Designing a minibinder against SpoVG

The starting design is a 92-residue minibinder that lays its fifth strand along strands of its target, the septation protein SpoVG from Eubacteriales. All structures and outcomes here are computed rather than measured, and real binding may differ.

Target sequence: MEITDIKLRKLFNEGPLEAIYSITFDNELALHDVKLVKKEEGYIVVMPNRRLSNGLFKDIVHPINSVFRDKISSQIVNFHKNSLSNSEITLK

Starting binder sequence: GVSPERVFEAIRAEARKAKRSPGLPNRIVALFPKRDGGAIWVPFFYDPKRNELLAFRVDGNYGSRLARIPFSSEADLRRKLREFAELIRDLQ

Co-folded model of the target and the binder:
């Protein structure tokens, strides 16, 4: 399974949330509401999630093995970093 | 609003351990025990403009949101963190 498109939907200039992306897999499945959250060195990729009745949250979609998890999270983070470096919509 | 220092102390009171992240003054990482004898490290991000904590479970560049904890006062925060700690005891 391969990422075939990454689209920036929203870019934030404050808070822990950095960006919202849509991701397309194999030109066949779109996944919306994928978030990037800033951390000390880089970002974490957060899947679409929902609030449970007990108040905790759970992912509605997630990679089920560590190889795919690392692959997709690294690809999204790298895309984001490269977009900022290449001066595509850079905030000052 | 509630100062980041007071938010950190509230988290420390409910966690087994807590520490602040160097370079990210609104990020607090805390260790919560589970009923099965294990424990989980939970990064919190505090947004002082919204008086809101975001709690995550993190592995490398991948994260899952555990909770969104808006609060109206330090007392409300402490109560909600106790509720959070109880929910974490049974976290899979």
């Amino acid at each position: 399974m391969e990422i075939t498109d990454i689209k920036l939907r929203k870019l934030f200039n404050e808070g822990p949330l950095e960006a919202i992306y849509s991701i397309t897999f194999d030109n066949e499945l779109a996944l919306h509401d994928v978030k990037l959250v800033k951390k000390e060195e880089g970002y974490i990729v957060v899947m679409p999630n929902r609030r449970l009745s007990n108040g905790l949250f759970k992912d509605i979609v997630h990679p089920i093995n560590s190889v795919f998890r690392d692959k997709i999270s690294s690809q999204i983070v790298n895309f984001h970093k490269n977009s900022l470096s290449n001066s595509e919509i850079t905030l000052k | 609003g509630v100062s980041p220092e007071r938010v950190f102390e509230a988290i420390r009171a409910e966690a087994r351990k807590a520490k602040r992240s160097p370079g990210l003054p609104n990020r607090i990482v805390a260790l919560f025990p589970k009923r099965d004898g294990g424990a989980i490290w939970v990064p919190f991000f505090y947004d002082p403009k919204r008086n809101e904590l975001l709690a995550f479970r993190v592995d490398g560049n991948y994260g899952s949101r555990l909770a969104r904890i808006p609060f109206s006062s330090e007392a409300d925060l402490r109560r909600k963190l106790r509720e959070f700690a109880e929910l974490i005891r049974d976290l899979q």

Backbone hydrogen bonds join binder Asn61 and Gly63 to target Val45, and binder Leu66 to target Phe57. The binder's Phe45, Phe56 and Val58 cover a largely nonpolar patch around target Val37 and Ile44, while its second helix rests on target Leu56. Each mutant is made from the best design so far, called the incumbent, and compared with it.

1. What does L66V, in the binder's fifth strand, do? It is predicted to be very harmful. Leu66 bonds through its backbone to target Phe57, whereas the mutant cannot be placed reliably on the target. Valine has the same backbone groups, so that bond alone does not explain the loss.

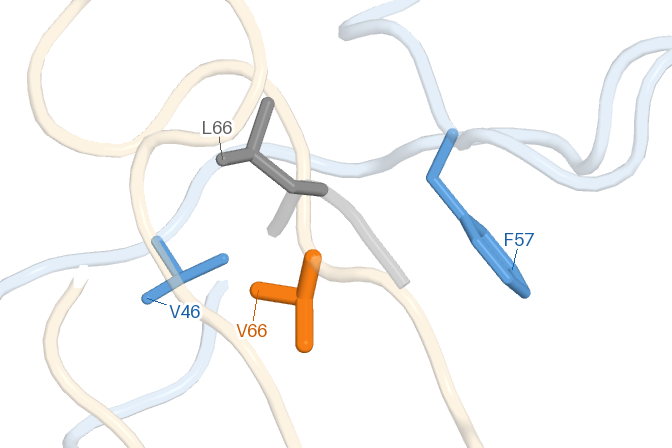
L66V is laid onto the earlier pose beside target Val46 and Phe57, with the old side chain gray, the new one orange and target residues blue. The close-ups each come from a single predicted structure, whose polar contacts are dashed; the discussion ignores those that don't recur across predictions.

2. How does A67V, next along the strand, fare? Binding is predicted to weaken greatly. Ala67 only grazes target Leu56 and Phe57, and with valine no dependable complex emerges. There may be little room here for more than a methyl group.

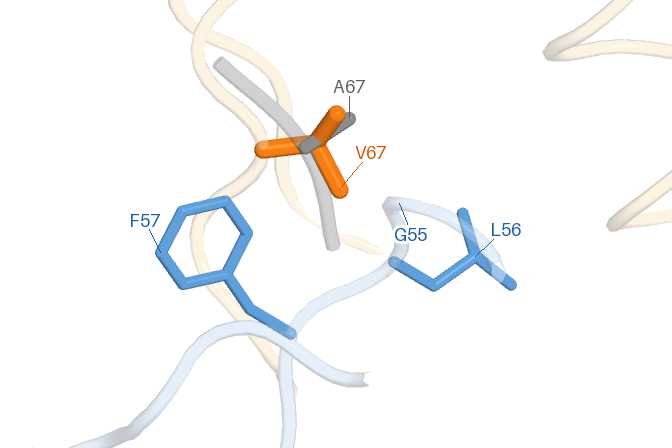
A67V is overlaid on the earlier pose with target Gly55, Leu56 and Phe57.

3. What if G63K gives the same strand a long, positive side chain? This is predicted to be very harmful. Gly63 pairs with the backbone of target Val45, but the mutant's position is uncertain. A side chain may crowd the closely paired strands.

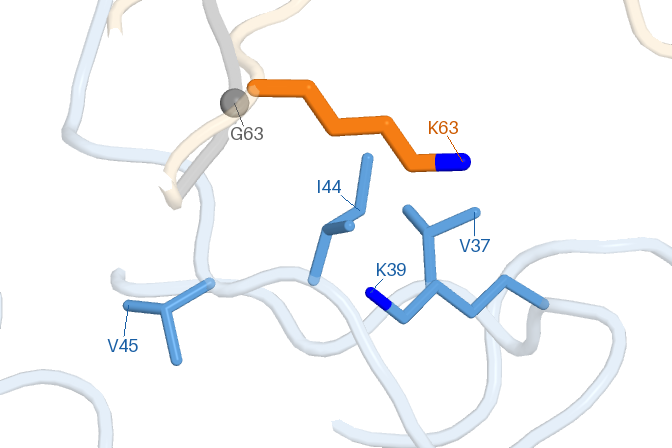
G63K is superimposed on the earlier pose among target Val37, Lys39, Ile44 and Val45.

4. What comes of pairing A67Y with R68M in that strand? The pair is predicted to weaken binding sharply. In the incumbent, Ala67 skims target Leu56 and Phe57, and Arg68 leans on that same phenylalanine. The mutant has no convincing placement. Tyrosine's bulk is a plausible cause, though neither substitution is tested alone.

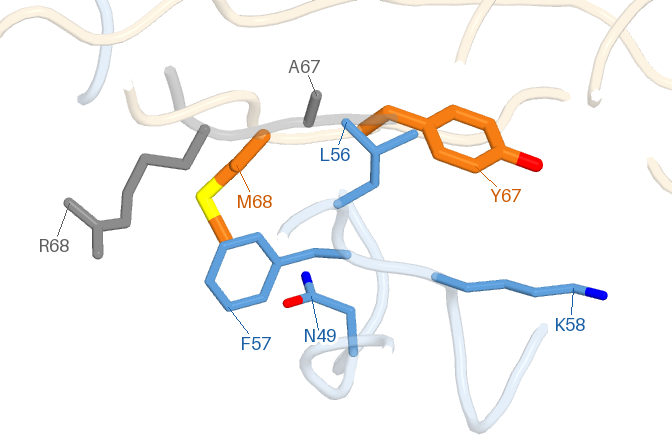
A67Y and R68M appear with target Asn49, Leu56, Phe57 and Lys58.

5. How does the fifth strand respond to the negative charge of L66E? The substitution is predicted to do great harm. The arrangement that bonds Leu66 to target Phe57 gives way to an uncertain one. With L66V, this suggests that leucine's side chain helps support the strand pairing.

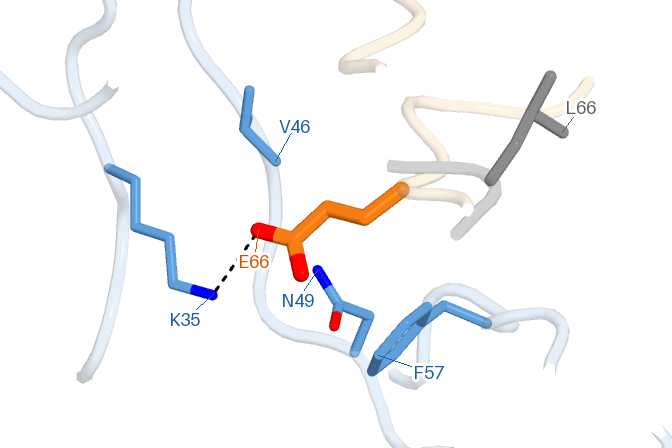
L66E is shown with target Lys35, Val46, Asn49 and Phe57.

6. What happens when S21N in a loop joins R27D, D47N and R65F in the second, third and fifth strands? Together they are predicted to strengthen binding, and this mutant becomes the incumbent. Phe65 keeps arginine's contact with target Phe57 and adds target Asn49. Asn21 hydrogen-bonds to target Glu40 as serine did, position 27 still only brushes that glutamate, and Asn47 gives up a faint contact with target Pro16. Binder Asn61 loses its bond to target Lys39, and binder Arg68 eases off target Phe57. Pairing aromatic rings could explain the gain, but the credit cannot be assigned to one substitution.

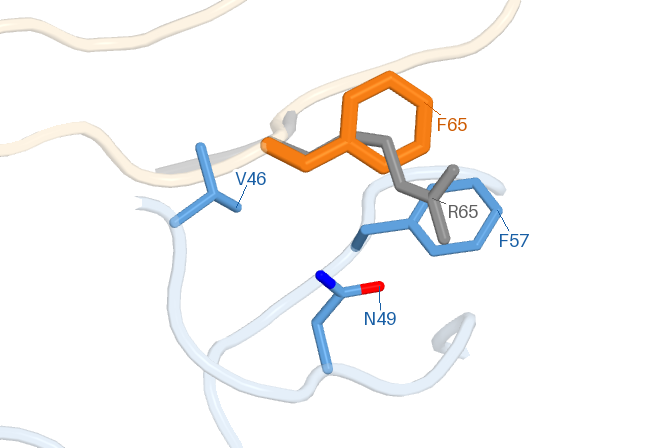
R65F is drawn beside target Val46, Asn49 and Phe57.

7. What about E14L in the first helix with P43Q in the third strand? These are predicted to be helpful, and both are carried forward. Position 14 has no lasting target contact either way, while Gln43, unlike proline, lies against target Lys39. Binder Asp27 now meets that lysine and bonds to the backbone of target Glu40 despite their like charges, as binder Asn21 and Leu24 leave the glutamate. Removing proline may regularize the strand, although Leu14 could contribute indirectly.

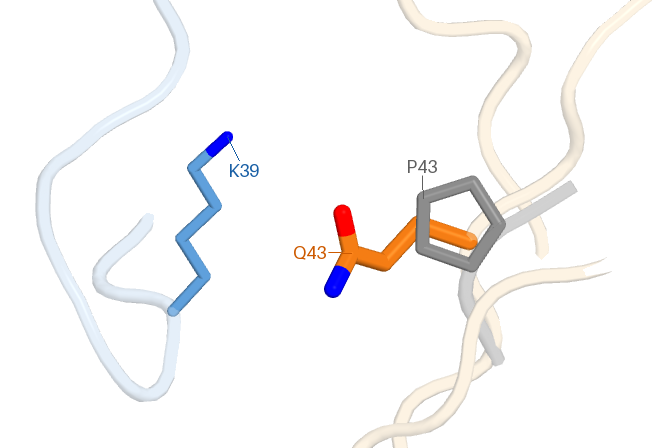
P43Q is shown next to target Lys39.

8. What does a branched, nonpolar side chain do in the fifth strand, as in G63V? It is predicted to weaken binding greatly. Val63 touches target Ile44, but glycine's backbone bond to target Val45 disappears, along with binder Asp27's contacts. New packing by binder Leu24 and Tyr62 does not compensate. As with lysine, the side chain probably obstructs the pairing of backbones.

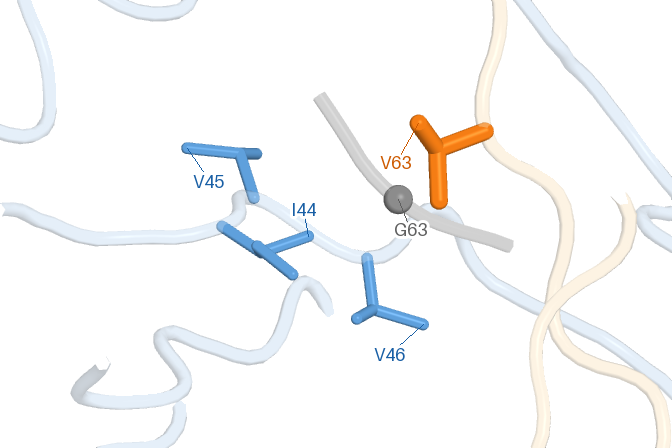
G63V appears with target Ile44, Val45 and Val46.

9. How do F45V in the third strand and L66R in the fifth fare together? They are predicted to be harmful. Val45 still reaches target Pro16 and Val37, but not Lys38 and Lys39, which the larger ring also covers. Arg66 keeps the backbone pairing with target Phe57 and bonds further to that backbone. Despite gains elsewhere, including a salt bridge from binder Lys17 to target Glu40, losing the ring, the leucine or both seems to cost more.

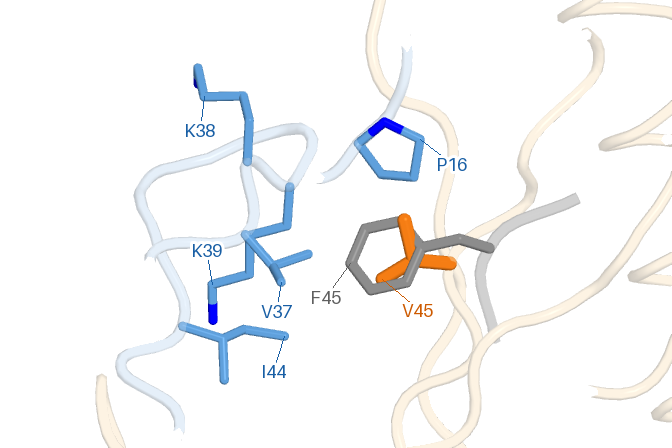
F45V is drawn with target Pro16, Val37, Lys38, Lys39 and Ile44.

10. What follows when N21R puts a positive charge in the loop? Binding is predicted to strengthen, making this mutant the incumbent. Asn21 has no stable target contact by now, whereas Arg21 lies along target Glu40 and forms salt bridges with it and target Glu41. A long, basic side chain appears well matched to this acidic loop. Binder Asp27 also stops crowding the charge of target Glu40, though binder Lys49 loses its salt bridge to target Glu14.

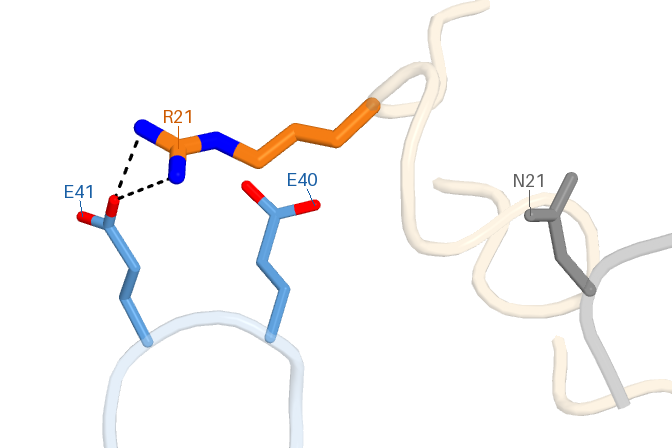
N21R is shown with target Glu40 and Glu41, the old binder laid onto the new pose.

11. What is the effect of F45E, S64Y and F65M in the strands, plus L87M in the second helix? The set is predicted to be very harmful. Glu45 loses the ring's contacts with target Val37 and Lys38, and Tyr64 bonds to target Arg69 in place of target Asp59. Met65 keeps its predecessor's partners, while Met87 trades target Asn54 for Gly55. Binder Gly60 also loses its backbone bond to target Lys39. A charge on the nonpolar patch is one likely cost among several.

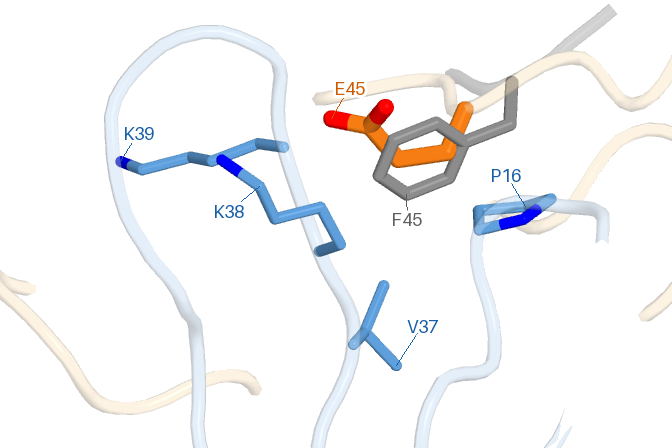
F45E appears beside target Pro16, Val37, Lys38 and Lys39.

12. What if Q43G and L87A shorten side chains in the third strand and second helix? Much weaker binding is predicted. Gly43 loses a light touch on target Lys39, and Ala87 holds target Leu56 but no longer reaches target Asn54. Binder Arg21's bridge to target Glu41 and binder Asp27's bond to target Glu40 also go. A more flexible strand and reduced packing may both matter.

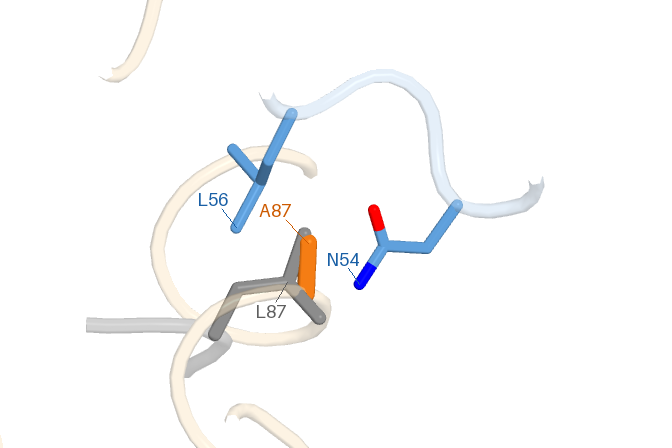
L87A is drawn with target Asn54 and Leu56.

13. How do D59E, F65L and A67E in the strands combine with F84E in the second helix? They are predicted to weaken binding severely. Glu59 preserves the salt bridge to target Arg69, but Leu65 loses target Asn49, Glu67 makes only glancing contacts, and Glu84 leaves target Leu56. Carboxylates probably suit the surface around that leucine poorly, though the blame cannot be apportioned.

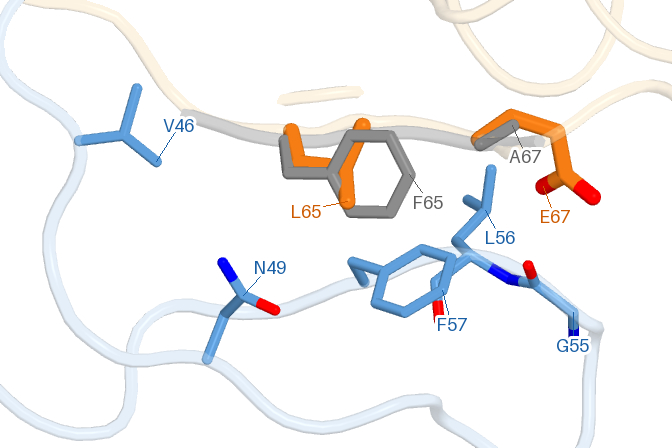
F65L and A67E are shown with target Val46, Asn49, Gly55, Leu56 and Phe57.

14. What does R21K, exchanging one basic loop residue for another, do? It is predicted to be harmless, with binding about unchanged, so the incumbent keeps Arg21. Lys21 rests on target Glu40 without arginine's salt bridges. Those bridges may therefore matter less than having a long, positive side chain against the acidic loop.

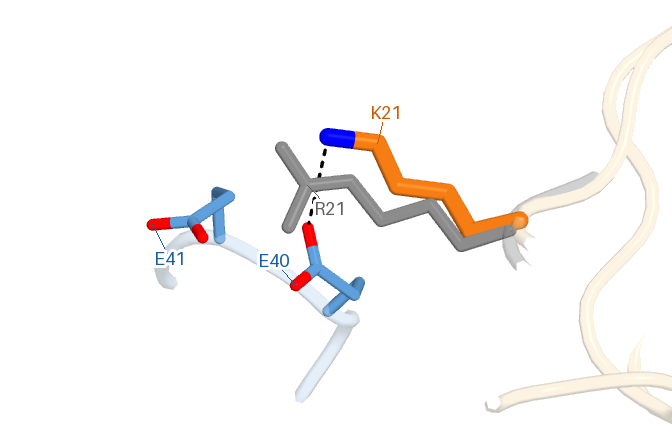
R21K appears with target Glu40 and Glu41.

15. What results from Y62L with A67Y, both in the fifth strand? The combination is predicted to be very harmful. Tyr62 nestles against target Met47, Pro63 and Arg69 and hydrogen-bonds to target Asp59, while the mutant cannot be positioned with confidence. Leucine's side chain cannot make that bond, but A67Y also features in mutant 4 and could be responsible itself.

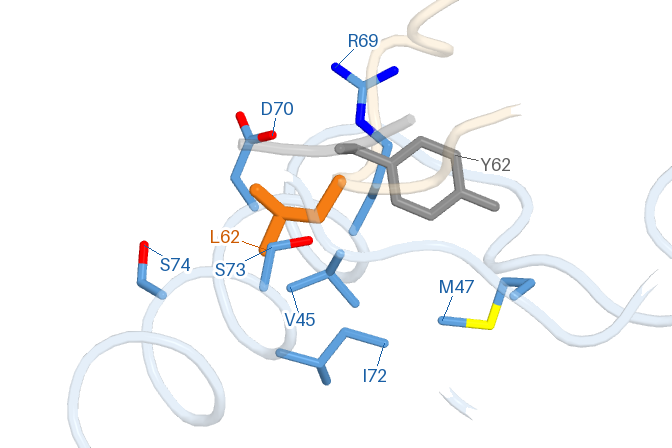
Y62L is laid onto the earlier pose with target Val45, Met47, Arg69, Asp70, Ile72, Ser73 and Ser74.

16. What do Q43D and F45W in the third strand do alongside L66V and R68F in the fifth? Binding is predicted to weaken greatly. Asp43 drifts from target Lys39, and Trp45 keeps phenylalanine's partners except target Lys38. Val66 retains the backbone bond to target Phe57, which Phe68, like arginine, only grazes. Binder Arg21 loses target Glu41 and nears the like charge of target Lys39, while binder Asp27 and Gly60 lose hydrogen bonds. Since L66V alone is predicted to be harmful in mutant 1, this says little about tryptophan itself.

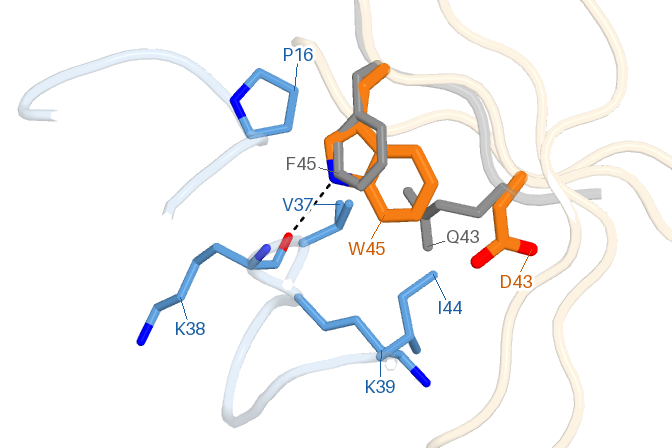
F45W and Q43D are drawn with target Pro16, Val37, Lys38, Lys39 and Ile44.

The best design overall is mutant 10, which carries E14L, S21R, R27D, P43Q, D47N and R65F relative to the start. It is predicted to bind far better than the starting design, with a confidently modelled interface.

Final binder sequence: GVSPERVFEAIRALARKAKRRPGLPNDIVALFPKRDGGAIWVQFFYNPKRNELLAFRVDGNYGSFLARIPFSSEADLRRKLREFAELIRDLQ

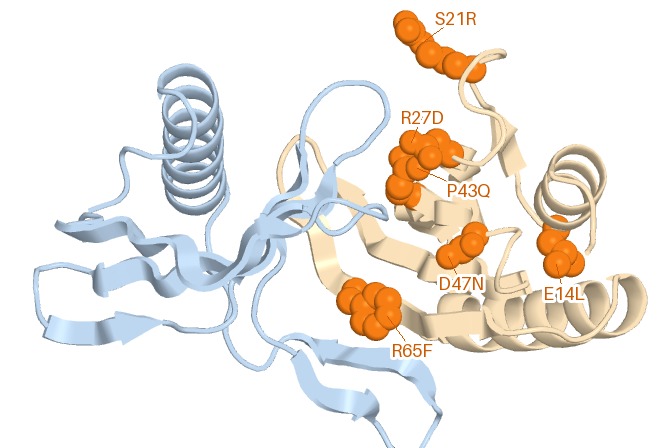
The whole final complex shows the target in pale blue and the binder in pale orange, with side chains that differ from the start as orange spheres.

Against this target, the predictions favor close backbone pairing with target Val45 and Phe57, supported by glycine at binder position 63, leucine at 66 and a small alanine at 67. Around it, binder Phe45, Phe56 and Val58 cover the nonpolar patch, Phe65 lies on target Phe57, and binder Phe84 and Leu87 cover target Leu56. Binder Tyr62 and Ser64 hydrogen-bond to target Asp59, and an acid at binder position 59 meets target Arg69. These surrounding residues are never varied singly, so their individual worth is less certain.

The predictions also favor a long, basic side chain at binder position 21, facing the target's acidic loop, and possibly glutamine over proline at 43. They argue against added bulk at 63 or 67, against replacing Leu66 and, more tentatively, against smaller or acidic residues where the binder covers nonpolar target surface.